The target is a Clp R domain-containing protein from an unclassified Chloroflexota bacterium, and the sequence used here may represent a single domain of it.

Target sequence: MTVGPFAGWSDRAKRVLALAQEEAVRLRHNYIGTEHVMLGLLRSDAPAVRQSLVPFGLSIESAREKIAAITPPGSEPATGEQALTPRTKTIVELARTEAPPGDSVEPEHILLALLDEGGGIGAQVLSSLGATADRIRKQLKKR

Starting binder, a 63-residue miniprotein: PDLAAMSPEERERYLRERAELLRRLMRMKFGDDFPAAESAADIPNPEIRRHYEAFLREEGLLQ

This is the structural model for those sequences.
Amino acid sequence: MTVGPFAGWSDRAKRVLALAQEEAVRLRHNYIGTEHVMLGLLRSDAPAVRQSLVPFGLSIESAREKIAAITPPGSEPATGEQALTPRTKTIVELARTEAPPGDSVEPEHILLALLDEGGGIGAQVLSSLGATADRIRKQLKKR
Amino acid sequence: PDLAAMSPEERERYLRERAELLRRLMRMKFGDDFPAAESAADIPNPEIRRHYEAFLREEGLLQ
């Protein structure tokens, strides 16, 4: 009865986490938090995520600046083997519930899970720009 | 992806890159309980080993 820890995730959704790790390395953080997942989502080139976020004016460059202001870069190089924080693990689990049953988990489901969980730096940055879960759902339902 | 449509060199590269992604994801989820190992047999924790084997099967890297 053992399933893989990312069962049902699309390749693009898995790459969001790989990109998040790269952003954590760039910041010299030895953890992968919601802020890094947000950066991974922005980098993922997933059309649904890109379209949902256009109205709120968040670029990868501005997101990186905002995150660095809240949680400054570390003093030691990161190993590239960071673990997800507990909040980020919760978001990974919630992403399955955002996807319709029988559908793959896609990057937009990670974004919705991040916003619905609501407590991390990633959600706080998005909410400060007006990108709430409800507004993102409205954007995603267009097409 | 269509592995049968790839050249042998393209298929080997794709499978190697995919295996590396899966190892990174396992380390993200399980941290030090998933050591840097080349194969599932090298993972000492049997529950973690079973999760990794399932992940490899789901992704077409293990039968």
């Amino acid at each position: 009865m053992t399933v893989g820890p990312f069962a049902g995730w699309s390749d693009r959704a898995k790459r969001v986490l790989a990109l998040a790790q790269e952003e954590a390395v760039r910041l010299r953080h030895n953890y992968i938090g919601t802020e890094h997942v947000m950066l991974g989502l922005l980098r993922s080139d997933a059309p649904a995520v890109r379209q949902s976020l256009v109205p709120f004016g968040l670029s990868i460059e501005s997101a990186r600046e905002k995150i660095a202001a809240i949680t400054p870069p570390g003093s030691e190089p990161a190993t590239g083997e960071q673990a997800l924080t507990p909040r980020t693990k919760t978001i990974v689990e919630l992403a399955r519930t955002e996807a319709p049953p029988g559908d793959s988990v896609e990057p937009e489901h990670i974004l919705l899970a991040l916003l619905d969980e609501g407590g991390g730096i990633g959600a706080q940055v998005l909410s400060s720009l007006g990108a709430t879960a409800d507004r993102i759902r409205k954007q995603l339902k267009k097409r | 992806p269509d592995l049968a449509a790839m050249s042998p060199e393209e298929r080997e590269r794709y499978l190697r890159e995919r295996a590396e992604l899966l190892r990174r994801l396992m380390r993200m989820k399980f941290g030090d309980d998933f050591p840097a190992a080349e194969s599932a047999a090298d993972i000492p924790n049997p529950e973690i080993r079973r999760h990794y084997e399932a992940f490899l099967r789901e992704e077409g890297l293990l039968q």

The site combines helical and loop surfaces of the target. One helical stretch supplies D11, K14, R15, L17, A18 and Q21, and another supplies K89, V92 and E93. Loops contribute G4 through W9, I32, and E81 through L84. The starting binder meets this surface with two helices, mainly through positions 24 to 30 of the first and 51 to 59 of the second.

All structures here are computed, and the effect of each mutation is inferred from the modelled interface rather than measured. Each design is built from and compared with the best one so far, called the working design. Mutations always refer to the binder.

The first design carries K29Y, in the first helix, and the predicted effect is large and positive. The original lysine lies against target P5, forms a salt bridge with E93 and hydrogen bonds to K89 through the backbone. Tyrosine keeps the P5 contact and the backbone bond, replaces the salt bridge with a hydrogen bond to E93, and also reaches F6, L84 and V92. The gain probably arises because a broad ring covers this largely nonpolar patch better than a thin, charged chain does. Neighbouring contacts shift too, with binder L21 and L22 now meeting target K14. K29Y is carried forward.

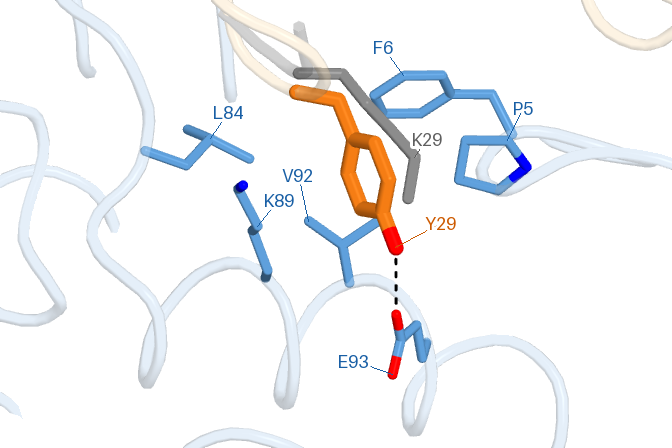
K29Y beside target P5, F6, L84, K89, V92 and E93, with the old side chain in gray, the new one in orange and the target residues in blue. Each close-up shows one of several predicted models, with close polar atoms joined by dashes; the text goes by what most predictions agree on, which may be fewer bonds.

Y14F, earlier in the same helix, leaves predicted affinity about where it was. Neither the tyrosine nor the phenylalanine makes a persistent contact with the target in this comparison, so removing the hydroxyl appears to cost nothing. The working design keeps Y14.

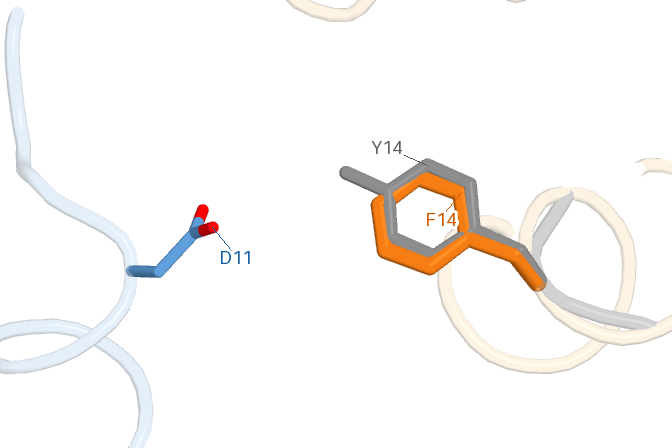
Y14F, shown with target D11.

Y14W likewise has a neutral predicted effect. The larger indole ring finds no lasting partner on the target, which suggests that extra aromatic surface is of little use at this position. It is not adopted.

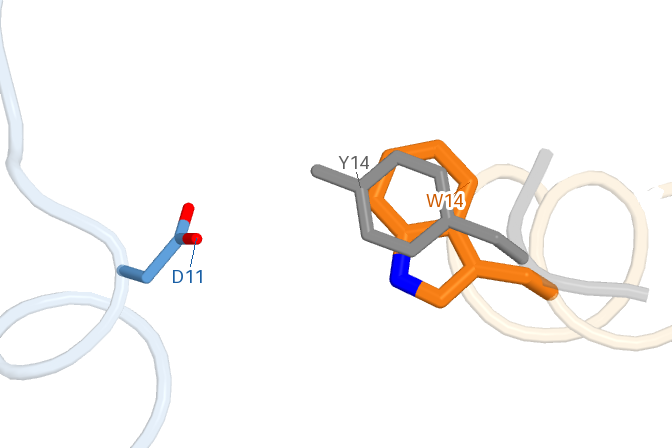
Y14W and target D11.

With Y29F, predicted affinity is essentially unchanged. Phenylalanine retains the contacts with target P5, F6, L84, K89, V92 and E93, along with the backbone bond to K89, and loses only the hydrogen bond to E93. This points to the ring, more than the hydroxyl, as the source of the earlier gain. Tyrosine stays in place.

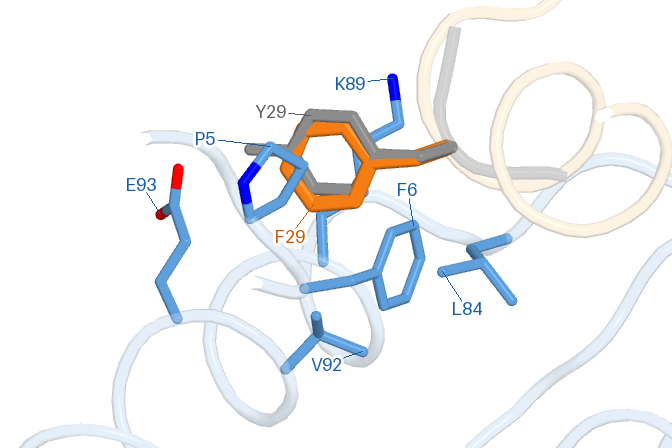
Y29F among target P5, F6, L84, K89, V92 and E93.

E59A, in the second helix, makes no appreciable difference to predicted affinity. The glutamate forms a salt bridge with target K14 but also lies near the like-charged D11, and alanine gives up both interactions. The attraction and the repulsion may roughly cancel. E59 is retained.

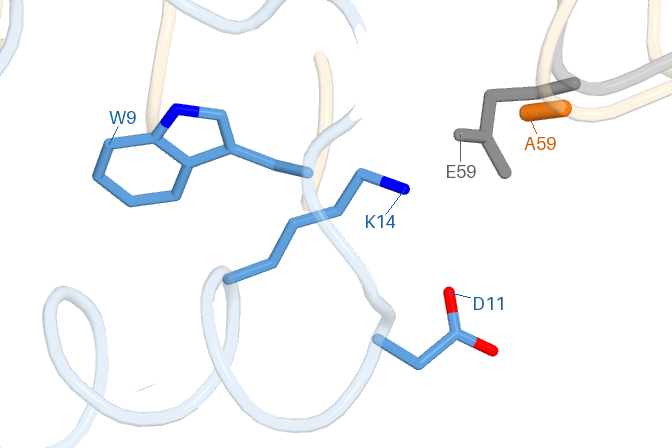
E59A near target W9, D11 and K14.

For M28Q, in the first helix, the predicted effect is neutral. Methionine rests against target L17, Q21, I32 and L84 and forms a backbone-to-backbone hydrogen bond with L84. Glutamine preserves that bond and the I32 and L84 contacts, while hydrogen bonding to Q21 and to the backbone of L17. An uncharged side chain of similar length thus seems able to trade some nonpolar contact for polar bonds. The working design keeps methionine.

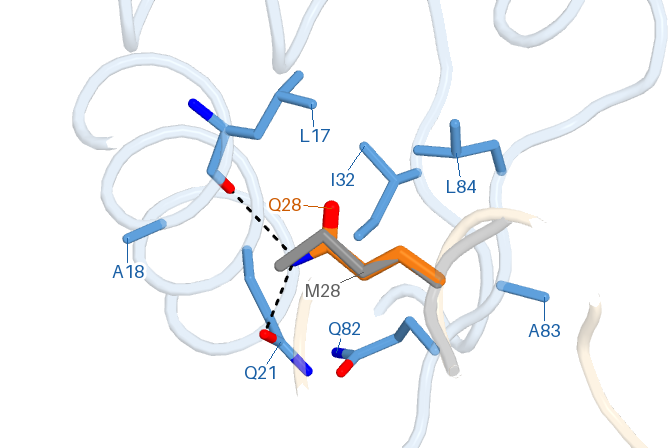
M28Q with target L17, Q21, I32 and L84.

Predicted affinity is lower with E59Q. The salt bridge to target K14 becomes a neutral hydrogen bond, and the repulsion from D11 disappears. Loss of the salt bridge is not a sufficient explanation, because alanine also loses it and is tolerated. The contacts leave this result unexplained, and the mutation is dropped.

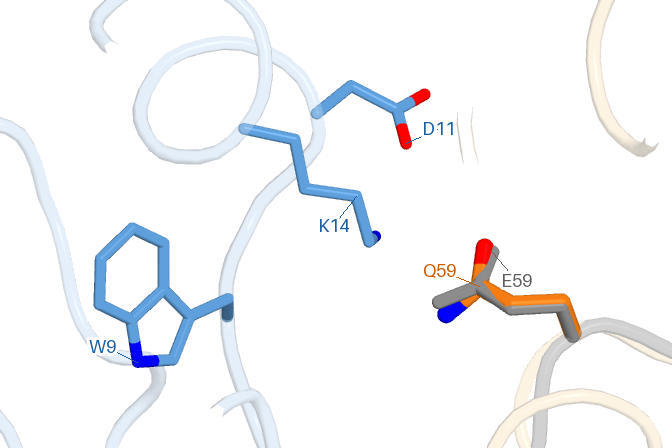
E59Q beside target W9, D11 and K14.

F55L, in the second helix, gives higher predicted affinity. Phenylalanine contacts target F6 and K14, whereas leucine contacts F6 and A7. Around it, binder H51 gains contact with target P5 and a hydrogen bond to its backbone, binder M26 reaches F6, and binder L22 loses its contact with K14. The smaller side chain may let the binder settle more closely against the target's N-terminal loop while keeping a nonpolar partner for F6. F55L joins K29Y in the working design.

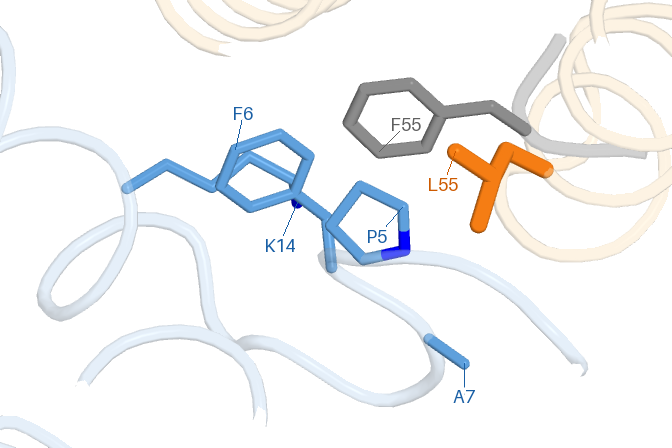
F55L with target P5, F6, A7 and K14.

The next design combines L21Q and F30Y, both in the first helix, and their joint predicted effect is negligible. Glutamine at binder position 21 lies against target K14 as leucine does, but tyrosine at position 30 no longer holds the contact that phenylalanine makes with P5. Also lost are the hydrogen bond from binder R24 to target Q21, the contact of M26 with target F6, and that of Y29 with target L84. These contacts appear dispensable in this setting, although the two mutations cannot be assessed separately. Neither is kept.

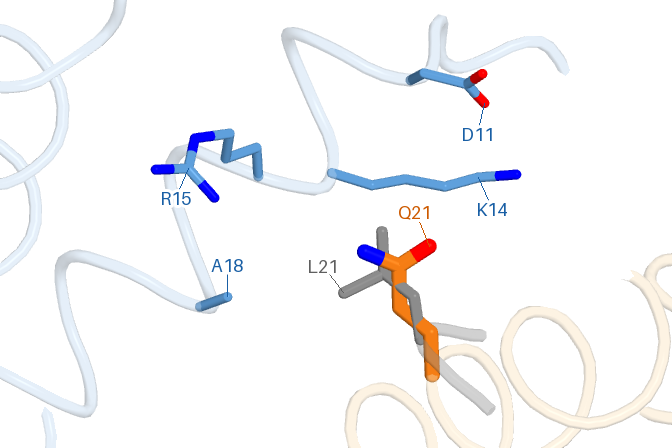
L21Q near target D11, K14, R15 and A18.

Y29K restores the starting residue, and predicted affinity is far lower. The binder can no longer be placed reliably on the target, so there are no lysine contacts to interpret. The mutation removes the ring that spans target P5, F6, L84 and V92, and the result agrees with the first design in suggesting that this ring anchors the interface. Y29 remains.

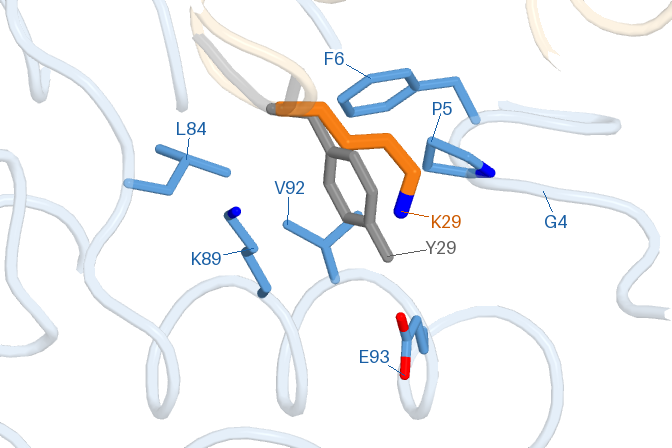
Y29K laid onto the earlier design's pose, with target P5, F6, L84, K89, V92 and E93.

Pairing M28E with Y29K has a strongly negative predicted effect, and again no dependable binding arrangement emerges. Glutamate would bring a charge to the partly nonpolar surface around target L17, I32 and L84. However, Y29K produces a large loss by itself, so this design shows only that M28E does not compensate for it. Both mutations are discarded.

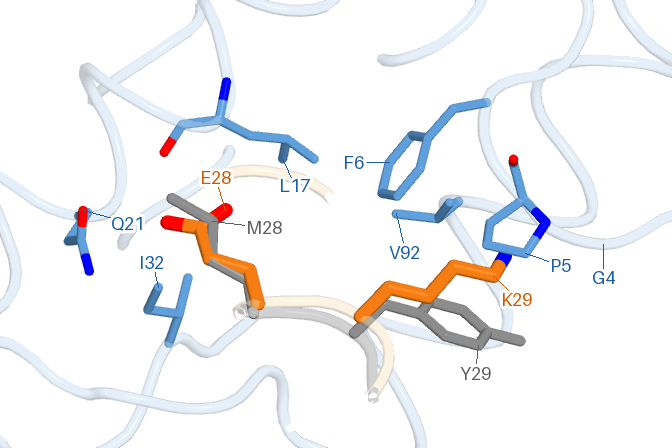
M28E and Y29K laid onto the earlier design's pose, with target P5, F6, L17, Q21, I32 and V92.

L21V produces no clear shift in predicted affinity. Valine still touches target K14, although binder M26 loses its contact with F6. Together with the earlier glutamine variant, this suggests that position 21 does not specifically require leucine. The working design is unchanged.

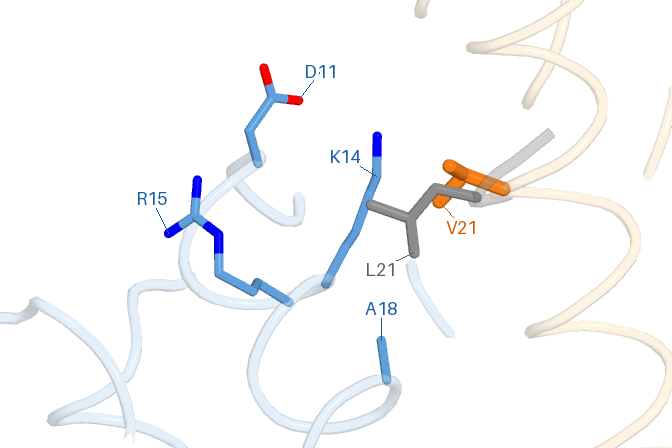
L21V beside target D11, K14, R15 and A18.

The predicted effect of R24V, in the first helix, is also neutral. Arginine hydrogen bonds to target Q21, while the short, nonpolar valine only grazes that residue. The bond evidently adds little, perhaps because water can satisfy the same polar groups. R24 is retained.

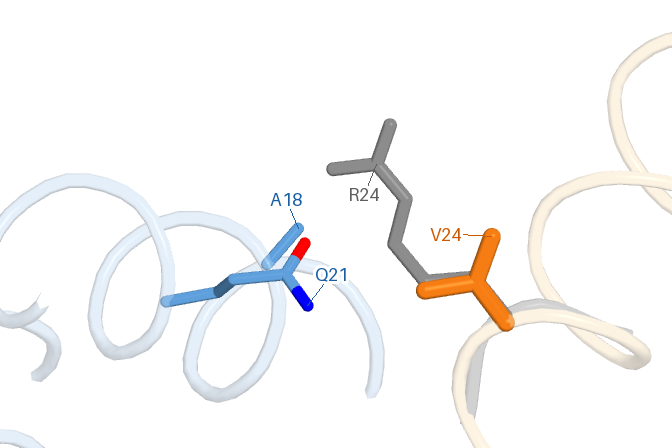
R24V with target A18 and Q21.

Predicted affinity is much lower when L25F and Y29K are introduced together. In the working design, binder L25 nestles among target F6, K14 and L17, but the double mutant has no trustworthy placement in which to examine its replacement. An aromatic ring at position 25 does not make up for the one removed from position 29. Its own effect is masked by Y29K, and neither mutation is carried forward.

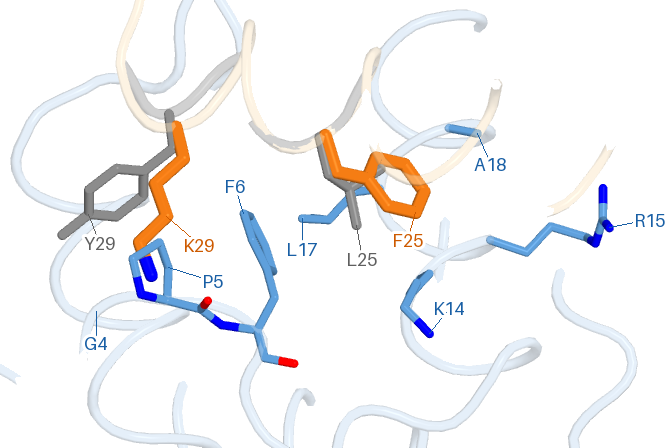
L25F and Y29K laid onto the earlier design's pose, with target P5, F6, K14, L17 and A18.

M28K has a negative predicted effect. Lysine keeps the methionine's contacts with target Q21, I32 and L84 and the backbone bond to L84, and it adds a hydrogen bond to Q21. It loses L17, however, and binder R24 gives up its own bond to Q21. Since glutamine is tolerated here, polarity alone is unlikely to be the problem. A full charge in a partly nonpolar recess, or the absence of any interaction with L17, is a more plausible cause. Methionine stays.

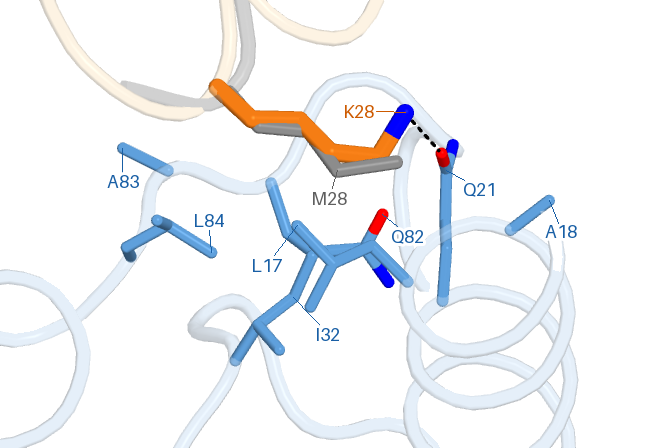
M28K among target L17, Q21, I32 and L84.

Y14F and E59D together give higher predicted affinity. In the working design, which now includes F55L, binder Y14 hydrogen bonds to target D11, and phenylalanine reduces this to a marginal touch. Aspartate at position 59 keeps both the salt bridge with target K14 and the proximity to D11, on a side chain one carbon shorter. These contacts offer no clear reason for the gain. Y14F alone was neutral, but that comparison preceded F55L, so the improvement cannot be assigned to either mutation. Both enter the working design.

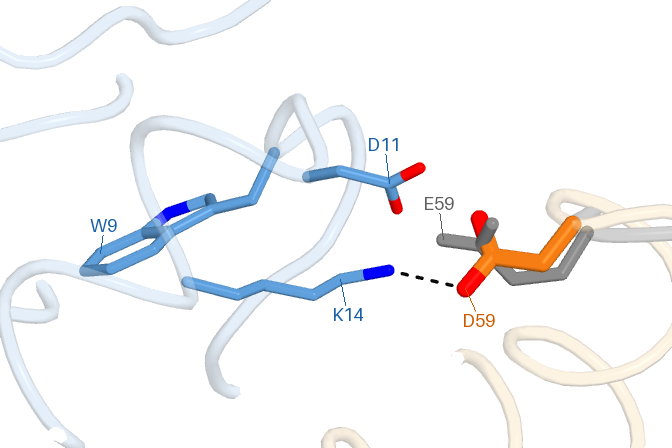
E59D near target W9, D11 and K14.

With L25F as the only mutation, predicted affinity is lower. Phenylalanine touches the same target residues as leucine, namely F6, K14 and L17, but the surrounding fit changes. Binder R18 loses its close packing with target D11 and approaches the like-charged K14, while R24 loses contact with target A18 and M26 with target F6. The bulkier ring probably displaces the helix from a space that leucine already fills. L25 is kept.

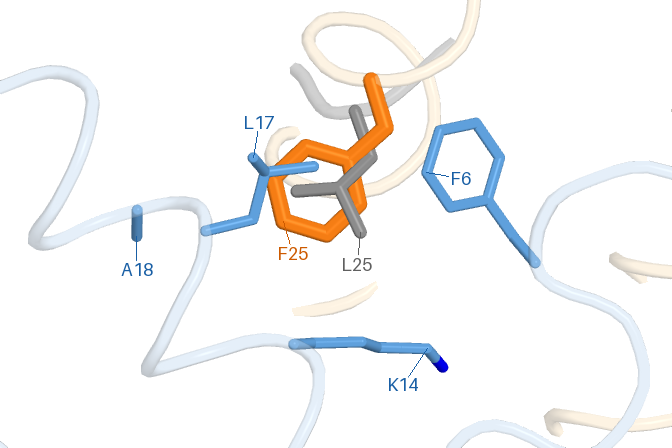
L25F against target F6, K14, L17 and A18.

The combination of R24I and D59P has a negative predicted effect. Arginine lies against target A18 and hydrogen bonds to Q21, whereas isoleucine merely brushes Q21. Proline removes the salt bridge from position 59 to target K14, and the one between binder R18 and target D11 is lost as well. Valine at 24 and alanine at 59 were each tolerated earlier, so distortion of the second helix by proline is a possible cause, though it is not isolated here. The pair is rejected.

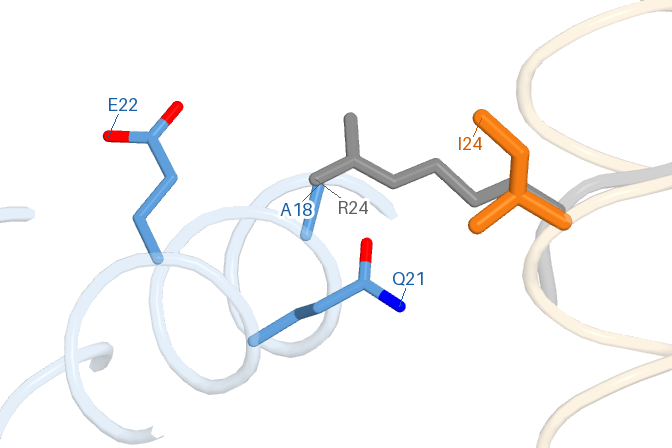
R24I with target A18, Q21 and E22.

For L21D with M28N, predicted affinity is lower. Aspartate at binder position 21 loses leucine's contact with target K14 and forms no salt bridge in its place. Asparagine at position 28 retains the L84 contact and backbone bond and hydrogen bonds to target Q21 and the backbone of Q82, but it no longer reaches L17 or I32. Binder R18, R24 and M26 also lose interactions. The short polar side chains may cover too little of the target, although their separate contributions are unknown. Neither is adopted.

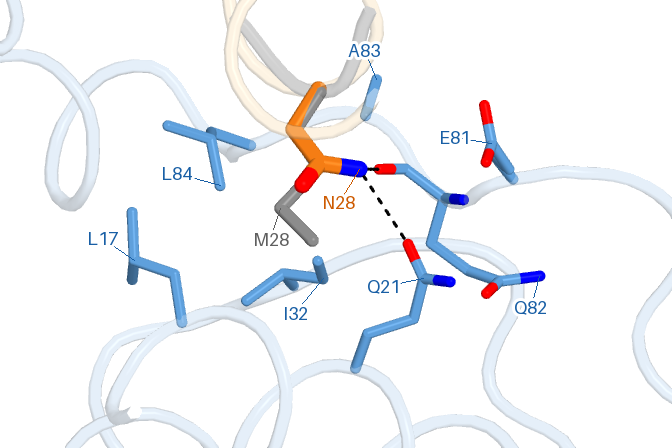
M28N with target L17, Q21, I32, Q82 and L84.

The best design overall carries Y14F, K29Y, F55L and E59D. Its predicted affinity is far higher than that of the starting binder, and its interface is modelled with confidence.

Final sequence: PDLAAMSPEERERFLRERAELLRRLMRMYFGDDFPAAESAADIPNPEIRRHYEALLREDGLLQ

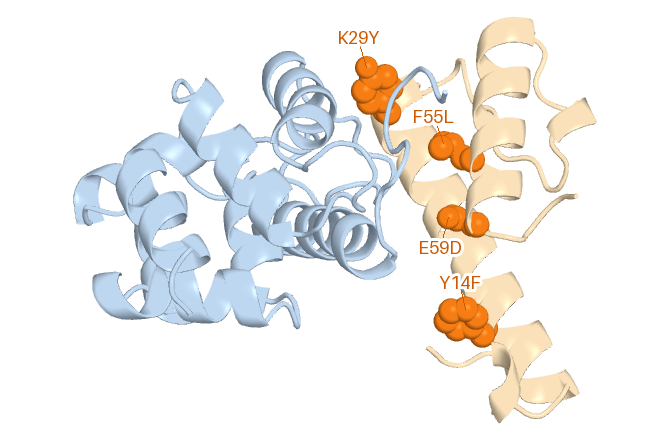
The final complex, with the target in pale blue, the binder in pale orange and the side chains that differ from the start as orange spheres.

Above all, the predictions favor an aromatic ring at binder position 29, covering target P5, F6, L84 and V92. Tyrosine and phenylalanine serve about equally well, and lysine is strongly disfavored. Position 28 is best filled by a long, uncharged side chain, methionine or glutamine, that reaches target L17, Q21, I32 and L84 while its backbone pairs with L84. Leucine is preferred to phenylalanine both at position 25, against target F6, K14 and L17, and at position 55, against F6 and A7, so aromatic bulk is not a general advantage.

The polar edge of the site is less clear-cut. The best design pairs R18 with target D11 and D59 with target K14, and the aspartate is favored in combination with F14, but alanine at 59 is also tolerated. Positions 21 and 24 each accept valine with little predicted change. The predictions argue against losing the ring at 29, placing lysine at 28, enlarging 25 to phenylalanine or putting glutamine at 59. They also disfavor, as pairs, isoleucine at 24 with proline at 59, and aspartate at 21 with asparagine at 28.